The target is a DUF1842 domain-containing protein from Mycobacterium, and the sequence used may represent a single domain of it. The site consists of β-strands and adjoining loops, and the binder is a 126-residue nanobody (VHH). Every structure and binding outcome described here comes from computation, and none from measurement.

Target sequence: MAELDYAFLAEYAQITDGNLTVVNASFIHVKVPVPTVFQLAIAGRVRAPADAGEVRVDIQFNGPDENAPTVKFQMNLNTEGHPVYDNKVGILFAVRAGVFIATHGLYVATIDVDGKKARTLAFEALPL

Starting nanobody sequence: DVQLVESGGGLVQAGGSLRLSCAASGFTFSDYDMYWGRQAPGKGREWVSGISDDGDFTAYASSVKGRFTISRDNAKNTLYLQMNNLKPEDTALYYCVKLALSYDSSTNNGDLYFYWGQGTQVTVSS

This is the structural model for those sequences.
């Protein structure tokens, strides 16, 4: 059974040669003017049985205005080609994104793994 | 080649109305949520409104809610924005916007970016 090992928000993230590089990870407050587009990254690692095939990750962003458009996307992570440890593989992912910040308040990223809610990440957008 | 071409902008007096259109091509329009964004002179880009791929869900920035109506015609690959009771602060370049994920399955790196169209100018005079 695949599970989310960890996930976090960062200003930037990239996977190079099987390793994760991040800049300014784990922020929970950002000071921005409104309206703006705020650039961020979502990165993490899934642990799965080595023979699981693919693992589906769904990510959804929501802001404080429930009526605002929802940003959502999905990835299928392949378990093949990763080093095996403890009969499992660790699969990194990194997605860079612009997020509309129309109002100050709480912005939430929900991460589902294989259709099950795995994590909620959040940050507060604050006035400059 | 993704293309988003806006039209319907112009000069209008405060209290007036305009209807913007966005002709979309180069992708299966009915598969994507679509958005209107705008940029006033000297300001950052902001979203204005969004609509789900099937049209069932709509959303609006608080500054335009009740005055603007987003709609789409998937048979014509066209996105619309009806703007009523226009105010001078609505003056901006208006853009049709598509959210796109560029995902590399070999590395699991993704880029979620906005594709902004050509823009159509809306100018609201007092």

Residues are numbered sequentially along each chain, without an antibody numbering scheme. At the start, the nanobody's CDR3 lies along the target strands containing Phe73 and Arg96, while its framework and CDR1 meet the target loop around Pro69. Each variant is made from, and compared with, the best design so far, called the incumbent.

## Variant 1: position 112

The mutation is leucine 112 to phenylalanine in CDR3. The leucine packs against target Phe73 and Ala97, and its backbone hydrogen-bonds to that of Arg96. Predicted binding is weaker, and the starting design stays. The phenylalanine keeps these contacts, reaches target Val71 and adds a backbone bond to Gly98, so the contacts alone do not explain the loss.

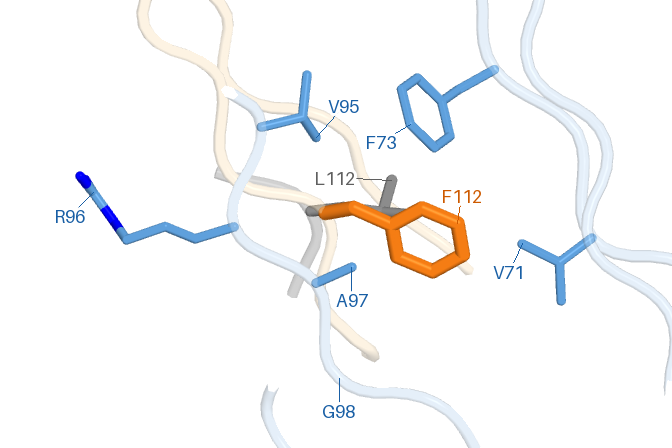
Leucine 112 to phenylalanine near Val71, Phe73 and Ala97, with the old side chain gray, the new one orange and target residues blue. Here and below, any dashes link polar atoms that lie close in one sampled model; the text goes by what most predictions agree on, which may be fewer bonds.

## Variant 2: position 109

In CDR3, asparagine 109 changes to alanine. The asparagine rests against target Ile15 and hydrogen-bonds to its backbone. Predicted binding is much weaker, and the variant is dropped. No reliable pose emerges. A methyl group cannot form the amide's hydrogen bond and offers less surface, so the loop may have lost an anchor.

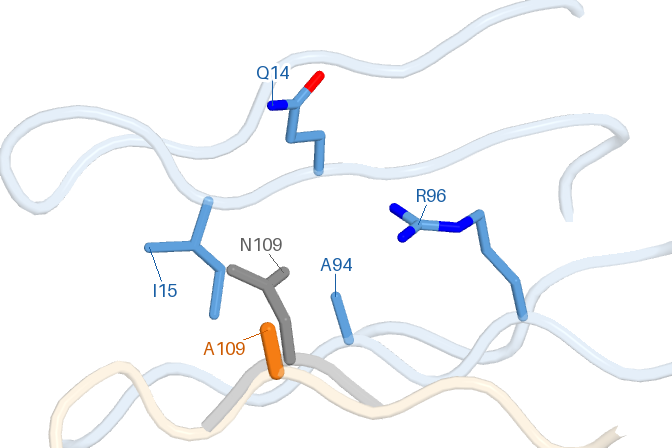
Asparagine 109 to alanine, with target Gln14, Ile15, Ala94 and Arg96.

## Variant 3: position 108

Asparagine 108 to arginine alters a CDR3 residue that contacts target Leu77 and Phe93, hydrogen-bonds to the Leu92 backbone and pairs its own backbone with Ala94. The incumbent holds, as predicted binding is weaker. The arginine keeps Leu77 and Ala94, lies against Leu92 and bonds to His82, but gives up Phe93. The pose moves, and binder Phe114 leaves target Phe100, suggesting that the long side chain is accommodated at a cost elsewhere.

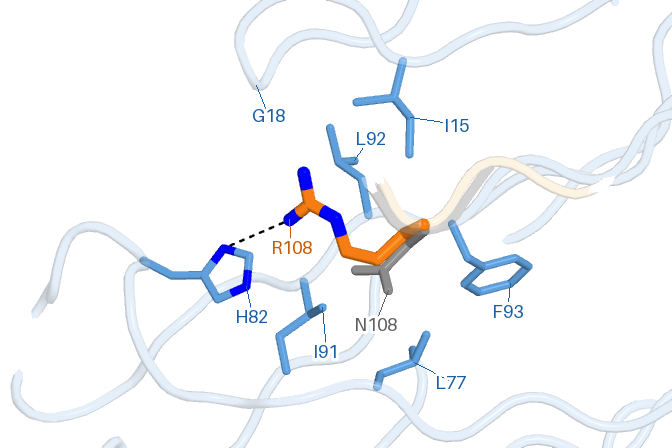
Asparagine 108 to arginine among target Leu77, His82, Leu92 and Phe93.

## Variant 4: positions 108 and 111

Asparagine 108 to arginine is combined with aspartate 111 to asparagine, also in CDR3. The original Asn108 sits against target Leu77 and Phe93, and Asp111 forms a salt bridge with target Arg96. The pair gives weaker predicted binding and is not kept. Arg108 retains the bonds to Leu92 and Ala94 but trades Leu77 and Phe93 for His82 and Leu92, while Asn111 hydrogen-bonds to Arg96. Since the arginine was unfavorable alone, it may account for the result.

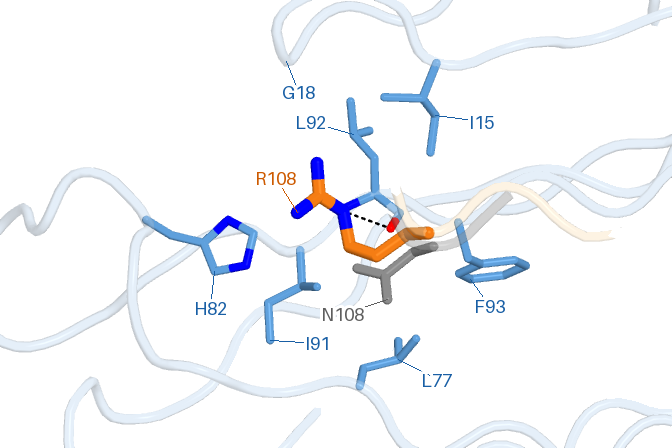
Asparagine 108 to arginine in the double mutant, with target Leu77, His82, Leu92 and Phe93.

## Variant 5: positions 33 and 57

This variant pairs aspartate 33 to asparagine in CDR1 with phenylalanine 57 to lysine in CDR2. Asp33 only grazes target Thr70 and Lys72, and Phe57 has no consistent contact. Predicted binding is stronger, making this the new incumbent.

Asn33 hydrogen-bonds to the target's Thr70 backbone, and Lys57 lies against Asn67 and Ala68. As the pose shifts, binder Ser52 takes over target Pro69 from Tyr35 and Trp47, and binder Phe114 leaves target Phe100. Closer engagement of this loop probably helps, although the credit cannot be divided between the mutations.

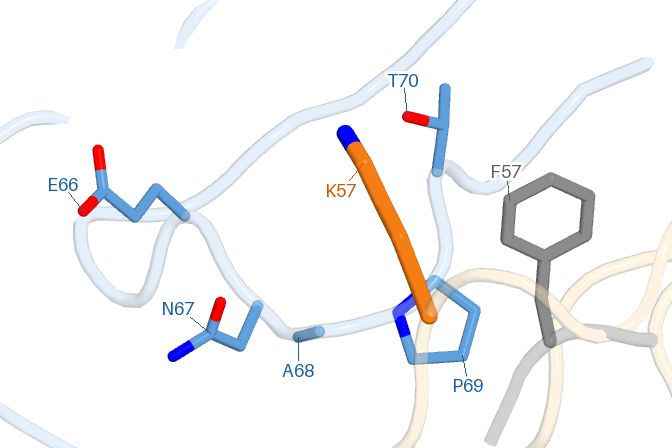
Phenylalanine 57 to lysine beside the target loop from Glu66 to Thr70.

## Variant 6: positions 52 and 111

Serine 52 to tyrosine in CDR2 accompanies aspartate 111 to glutamine. The serine contacts target Pro69, and the aspartate pairs with Arg96. With weaker predicted binding, the variant is set aside. Tyr52 still meets Pro69, and Gln111 packs and hydrogen-bonds with Arg96. Binder Tyr35 regains Pro69, but Lys57 loses target Ala68. The bulky ring may disturb the fit against the loop, though neither mutation is isolated.

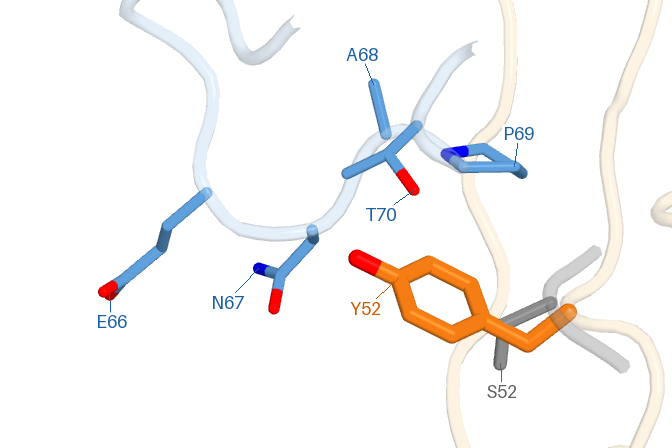
Serine 52 to tyrosine, with target Asn67, Ala68 and Pro69.

## Variant 7: position 111

Aspartate 111 to alanine replaces the salt-bridge partner of target Arg96. Predicted binding is essentially unchanged, and the incumbent is retained. The alanine only brushes target Val95 and Arg96. The salt bridge therefore seems to add little, perhaps because pairing charges barely repays the cost of removing their water. This also casts suspicion on the accompanying mutations in variants 4 and 6.

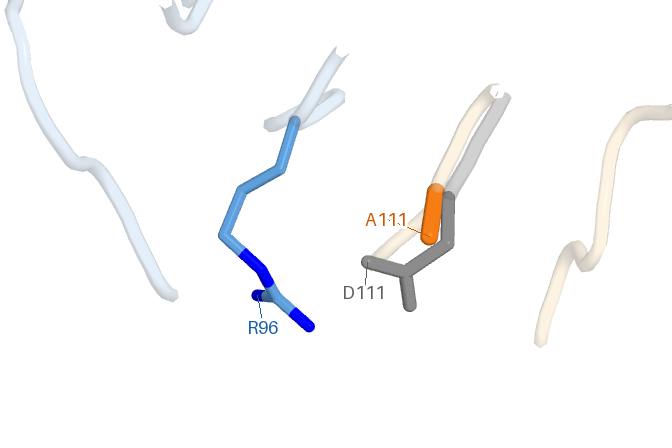
Aspartate 111 to alanine opposite target Arg96.

## Variant 8: position 108

Here asparagine 108, which contacts target Leu77, Leu92, Phe93 and Ala94, changes to tryptophan. The result is weaker predicted binding, so the asparagine stays. The indole lies against target Ile15, His82 and Leu92 and hydrogen-bonds to His82. The Ala94 pairing survives, and binder Tyr103 picks up Leu77. Like arginine, tryptophan reaches toward His82 and loses Phe93, which suggests that a compact residue fits better.

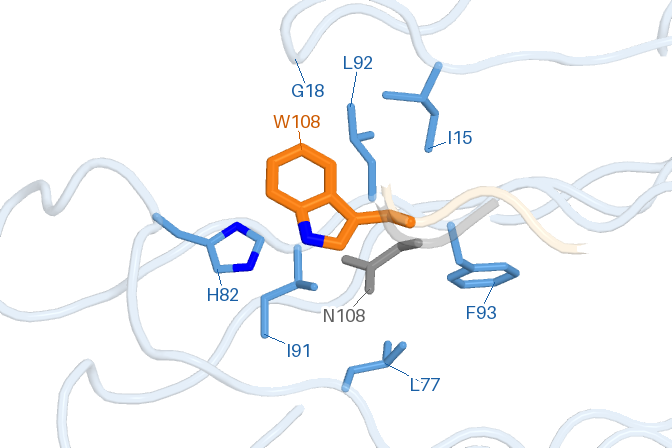
Asparagine 108 to tryptophan, with target Ile15, His82, Leu92 and Phe93.

## Variant 9: position 109

Asparagine 109 to glycine removes the side chain that touches target Ile15 and bonds to its backbone. The variant is discarded, its predicted binding being much weaker. As with alanine, the complex has no dependable pose. Glycine can adopt the unusual backbone angles that asparagine often takes, so the result points toward a need for the side chain itself.

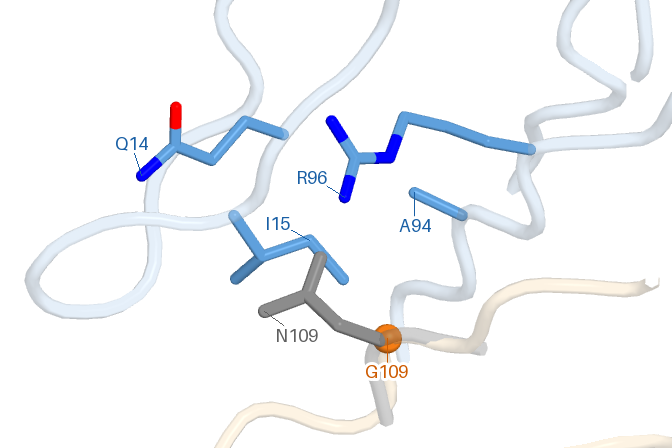
Asparagine 109 to glycine near target Gln14, Ile15 and Arg96.

## Variant 10: position 57

The CDR2 mutation lysine 57 to valine affects a residue lying against target Asn67 and Ala68. Predicted binding becomes weaker, and lysine is kept. Valine makes only glancing contact with Asn67, Ala68 and Pro69, and binder Ser52 loses Pro69. The short, branched side chain probably cannot follow the loop as lysine does, and it also lacks a charge to complement nearby target Glu66.

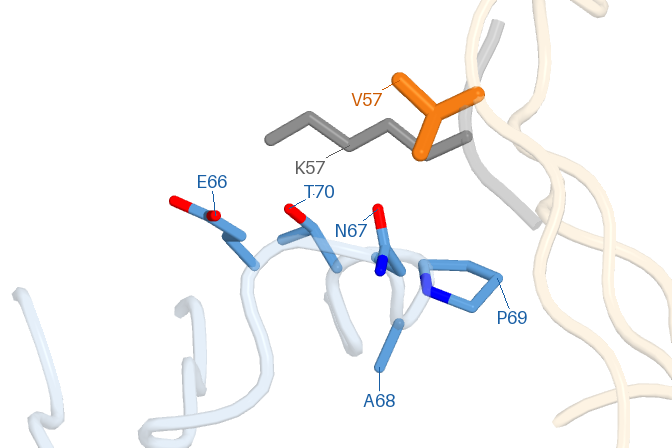
Lysine 57 to valine, with target Glu66, Asn67, Ala68 and Pro69.

## Variant 11: positions 33 and 103

Asparagine 33 to lysine is made together with tyrosine 103 to tryptophan in CDR3. Asn33 bonds to the target's Thr70 backbone, and Tyr103 packs against Met75. There is little difference in predicted binding, and neither mutation is carried forward.

Lys33 preserves the Thr70 bond, and Trp103 covers both Met75 and Leu77. Binder Tyr35, Glu46 and Gly110 gain contacts with target Pro69, Pro35 and Arg96, respectively, while Ser52 and Lys57 lose their hold on the Pro69 loop. These gains and losses may cancel.

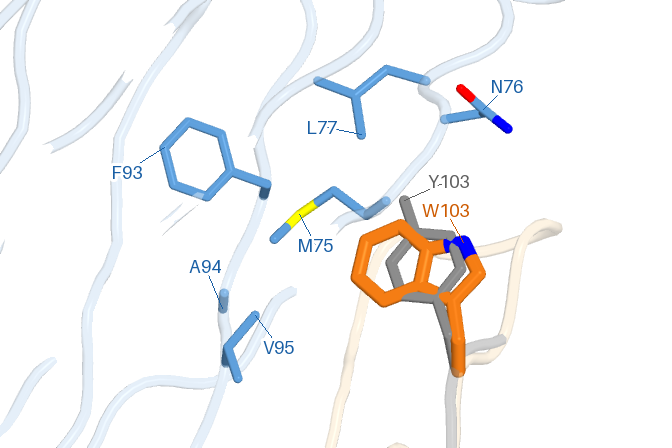
Tyrosine 103 to tryptophan, with target Met75, Asn76 and Leu77.

## Variant 12: position 103

Tyrosine 103, resting on target Met75, changes to isoleucine. Predicted binding stays about level, leaving the incumbent in place. Isoleucine makes the same Met75 contact, so a hydrophobic surface seems sufficient here, without a ring or hydroxyl group.

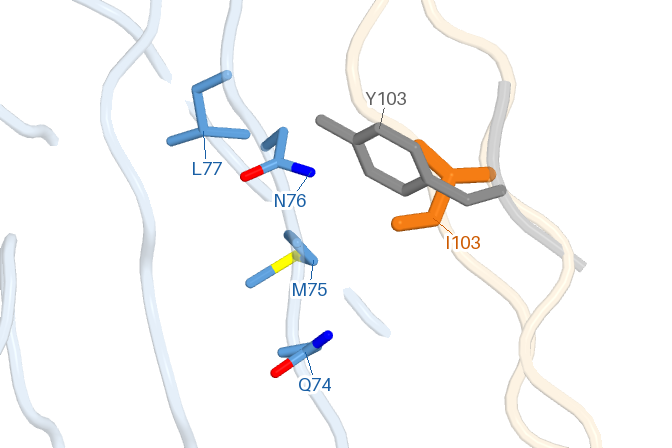
Tyrosine 103 to isoleucine beside target Gln74, Met75 and Leu77.

## Variant 13: position 50

In CDR2, glycine 50 changes to arginine. The glycine makes marginal contact with target Pro69. This variant has weaker predicted binding and is dropped. The arginine reaches target Phe100, but binder Ser52 loses Pro69 and Ala59 loses Ala68. A large side chain here plausibly pushes CDR2 away from the loop.

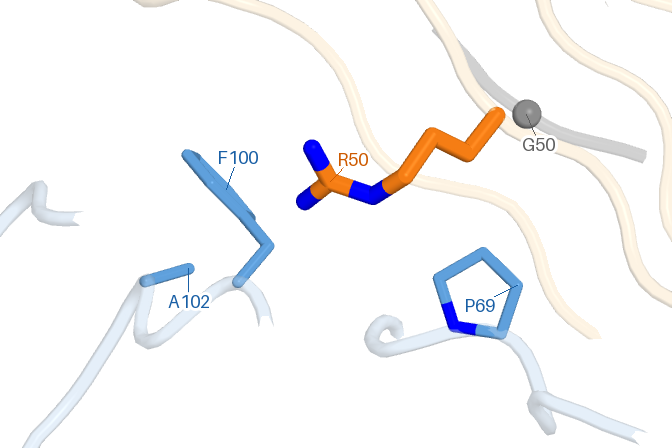
Glycine 50 to arginine, with target Pro69, Phe100 and Ala102.

## Variant 14: position 109

Asparagine 109 to serine shortens the polar residue that packs and hydrogen-bonds with target Ile15. Predicted binding is much weaker, and asparagine remains. Serine still bonds to the Ile15 backbone but no longer packs against that residue, and binder Asn108 loses target Phe93. Taken with alanine and glycine, this suggests that a hydrogen bond alone is insufficient and that asparagine's size and shape help seat the loop.

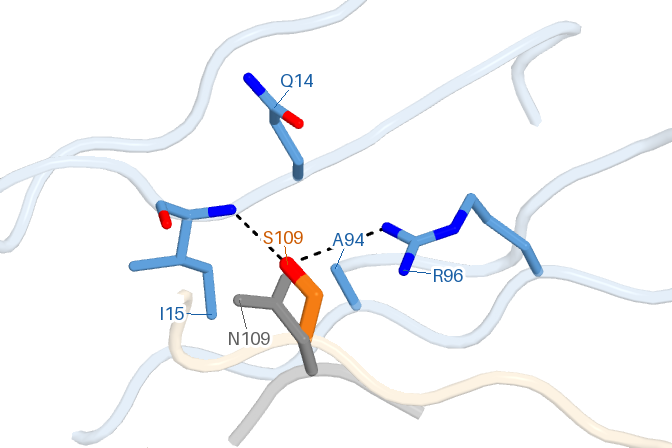
Asparagine 109 to serine, with target Gln14, Ile15 and Ala94.

## Variant 15: position 101

Leucine 101 to isoleucine moves the branch point of a CDR3 side chain that contacts target Phe73. The variant shows stronger predicted binding and becomes the incumbent. Isoleucine keeps the Phe73 contact, and binder Asn109 gains a hydrogen bond to target Arg96. Because β-branched residues favor an extended backbone, the mutation may help organize CDR3 against the target strands.

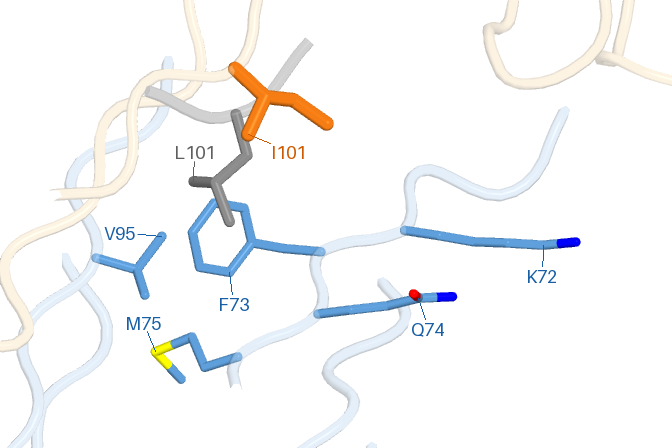
Leucine 101 to isoleucine near target Phe73, Met75 and Val95.

## Variant 16: position 112

Leucine 112 to phenylalanine is now made in a binder carrying Asn33, Lys57 and Ile101. The leucine contacts target Phe73 and Ala97 and pairs its backbone with Arg96 and Gly98. Predicted binding is stronger, and the mutation is adopted.

The ring lies against target Gln39, Ala97 and Gly98 and no longer against Phe73, and only the Arg96 backbone pairing remains. Binder Trp47 moves from target Phe100 to Thr36, Ala59 moves from Ala68 to Phe100, and Lys57 reaches Glu66, while binder Tyr103 loses its bond to the Asn76 backbone. In variant 1 the same ring contacted Val71 and Phe73. The intervening mutations may allow it a more favorable placement.

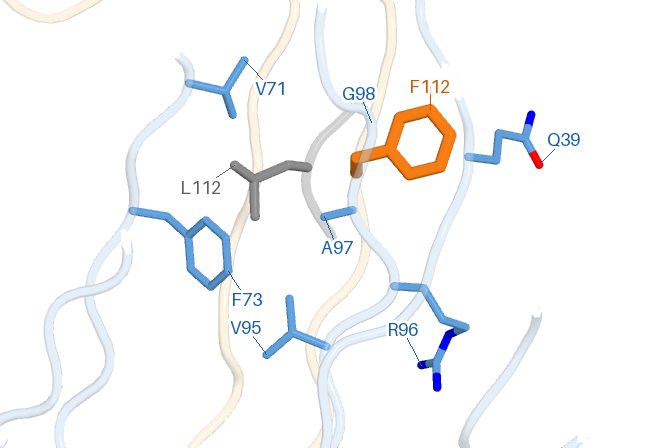
Leucine 112 to phenylalanine, with target Gln39, Phe73, Ala97 and Gly98.

## Variant 17: positions 33 and 114

Asparagine 33 to phenylalanine is paired with phenylalanine 114 to leucine in CDR3. Asn33 bonds to the target's Thr70 backbone, and Phe114 contacts Val37. Much weaker predicted binding leaves the incumbent unchanged.

Phe33 meets target Pro69 but cannot supply the hydrogen bond, while Leu114 keeps Val37 and adds Phe100. Binder Trp47 shifts from target Thr36 and Val37 to Phe100 and Ala102, Ser52 loses Pro69, and Ala59 regains Ala68. The missing bond or the rearrangement could be responsible, and the effects of the mutations cannot be separated.

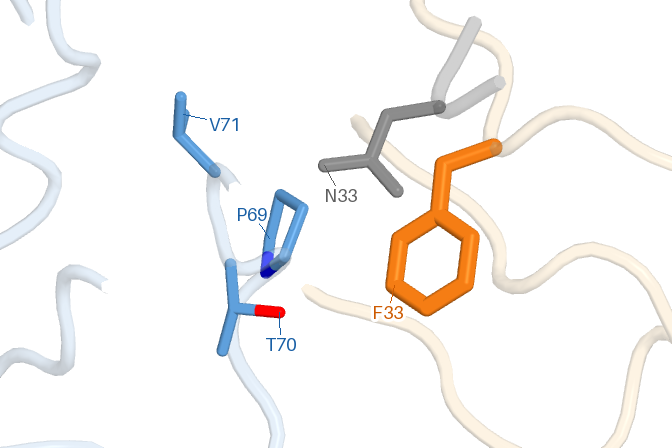
Asparagine 33 to phenylalanine beside target Pro69, Thr70 and Val71.

## The resulting design

The best design is variant 16, which carries aspartate 33 to asparagine, phenylalanine 57 to lysine, leucine 101 to isoleucine and leucine 112 to phenylalanine. Its predicted binding is much stronger than that of the starting nanobody, and its interface is modelled with confidence.

Final nanobody sequence: DVQLVESGGGLVQAGGSLRLSCAASGFTFSDYNMYWGRQAPGKGREWVSGISDDGDKTAYASSVKGRFTISRDNAKNTLYLQMNNLKPEDTALYYCVKLAISYDSSTNNGDFYFYWGQGTQVTVSS

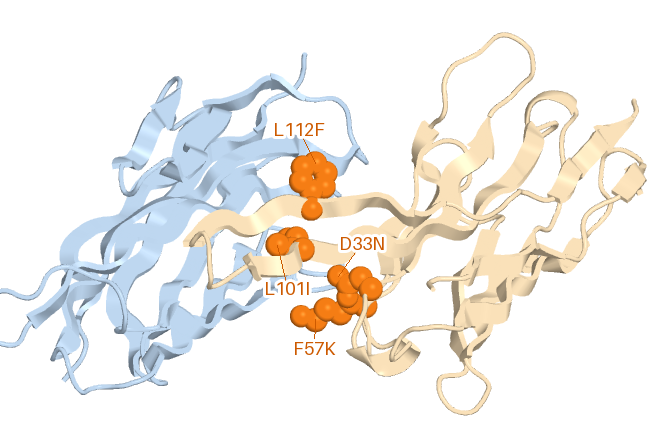
The final complex, with the target pale blue, the binder pale orange and side chains that differ from the start as orange spheres.

The predictions favor a CDR3 whose backbone, at positions 108, 110 and 112, pairs with target Ala94 and Arg96. Binder Asn109 is the most sensitive residue tested, engaging target Ile15 and Arg96, and compact asparagine is also preferred at 108. Hydrophobic side chains suit the strand faces: isoleucine at 101 against target Phe73 and Ala97, tyrosine or isoleucine at 103 against Met75, and phenylalanine at 112 near Gln39, though the last is favored only in the later background. The charge at binder position 111 appears dispensable.

At the target loop from Glu66 to Thr70, the models favor a long lysine at binder position 57, together with a hydrogen-bond donor at 33 and small residues at 50 and probably 52. They argue against shortening Asn109 or Lys57, placing bulky side chains at 50 or 108, and combining phenylalanine at 33 with leucine at 114.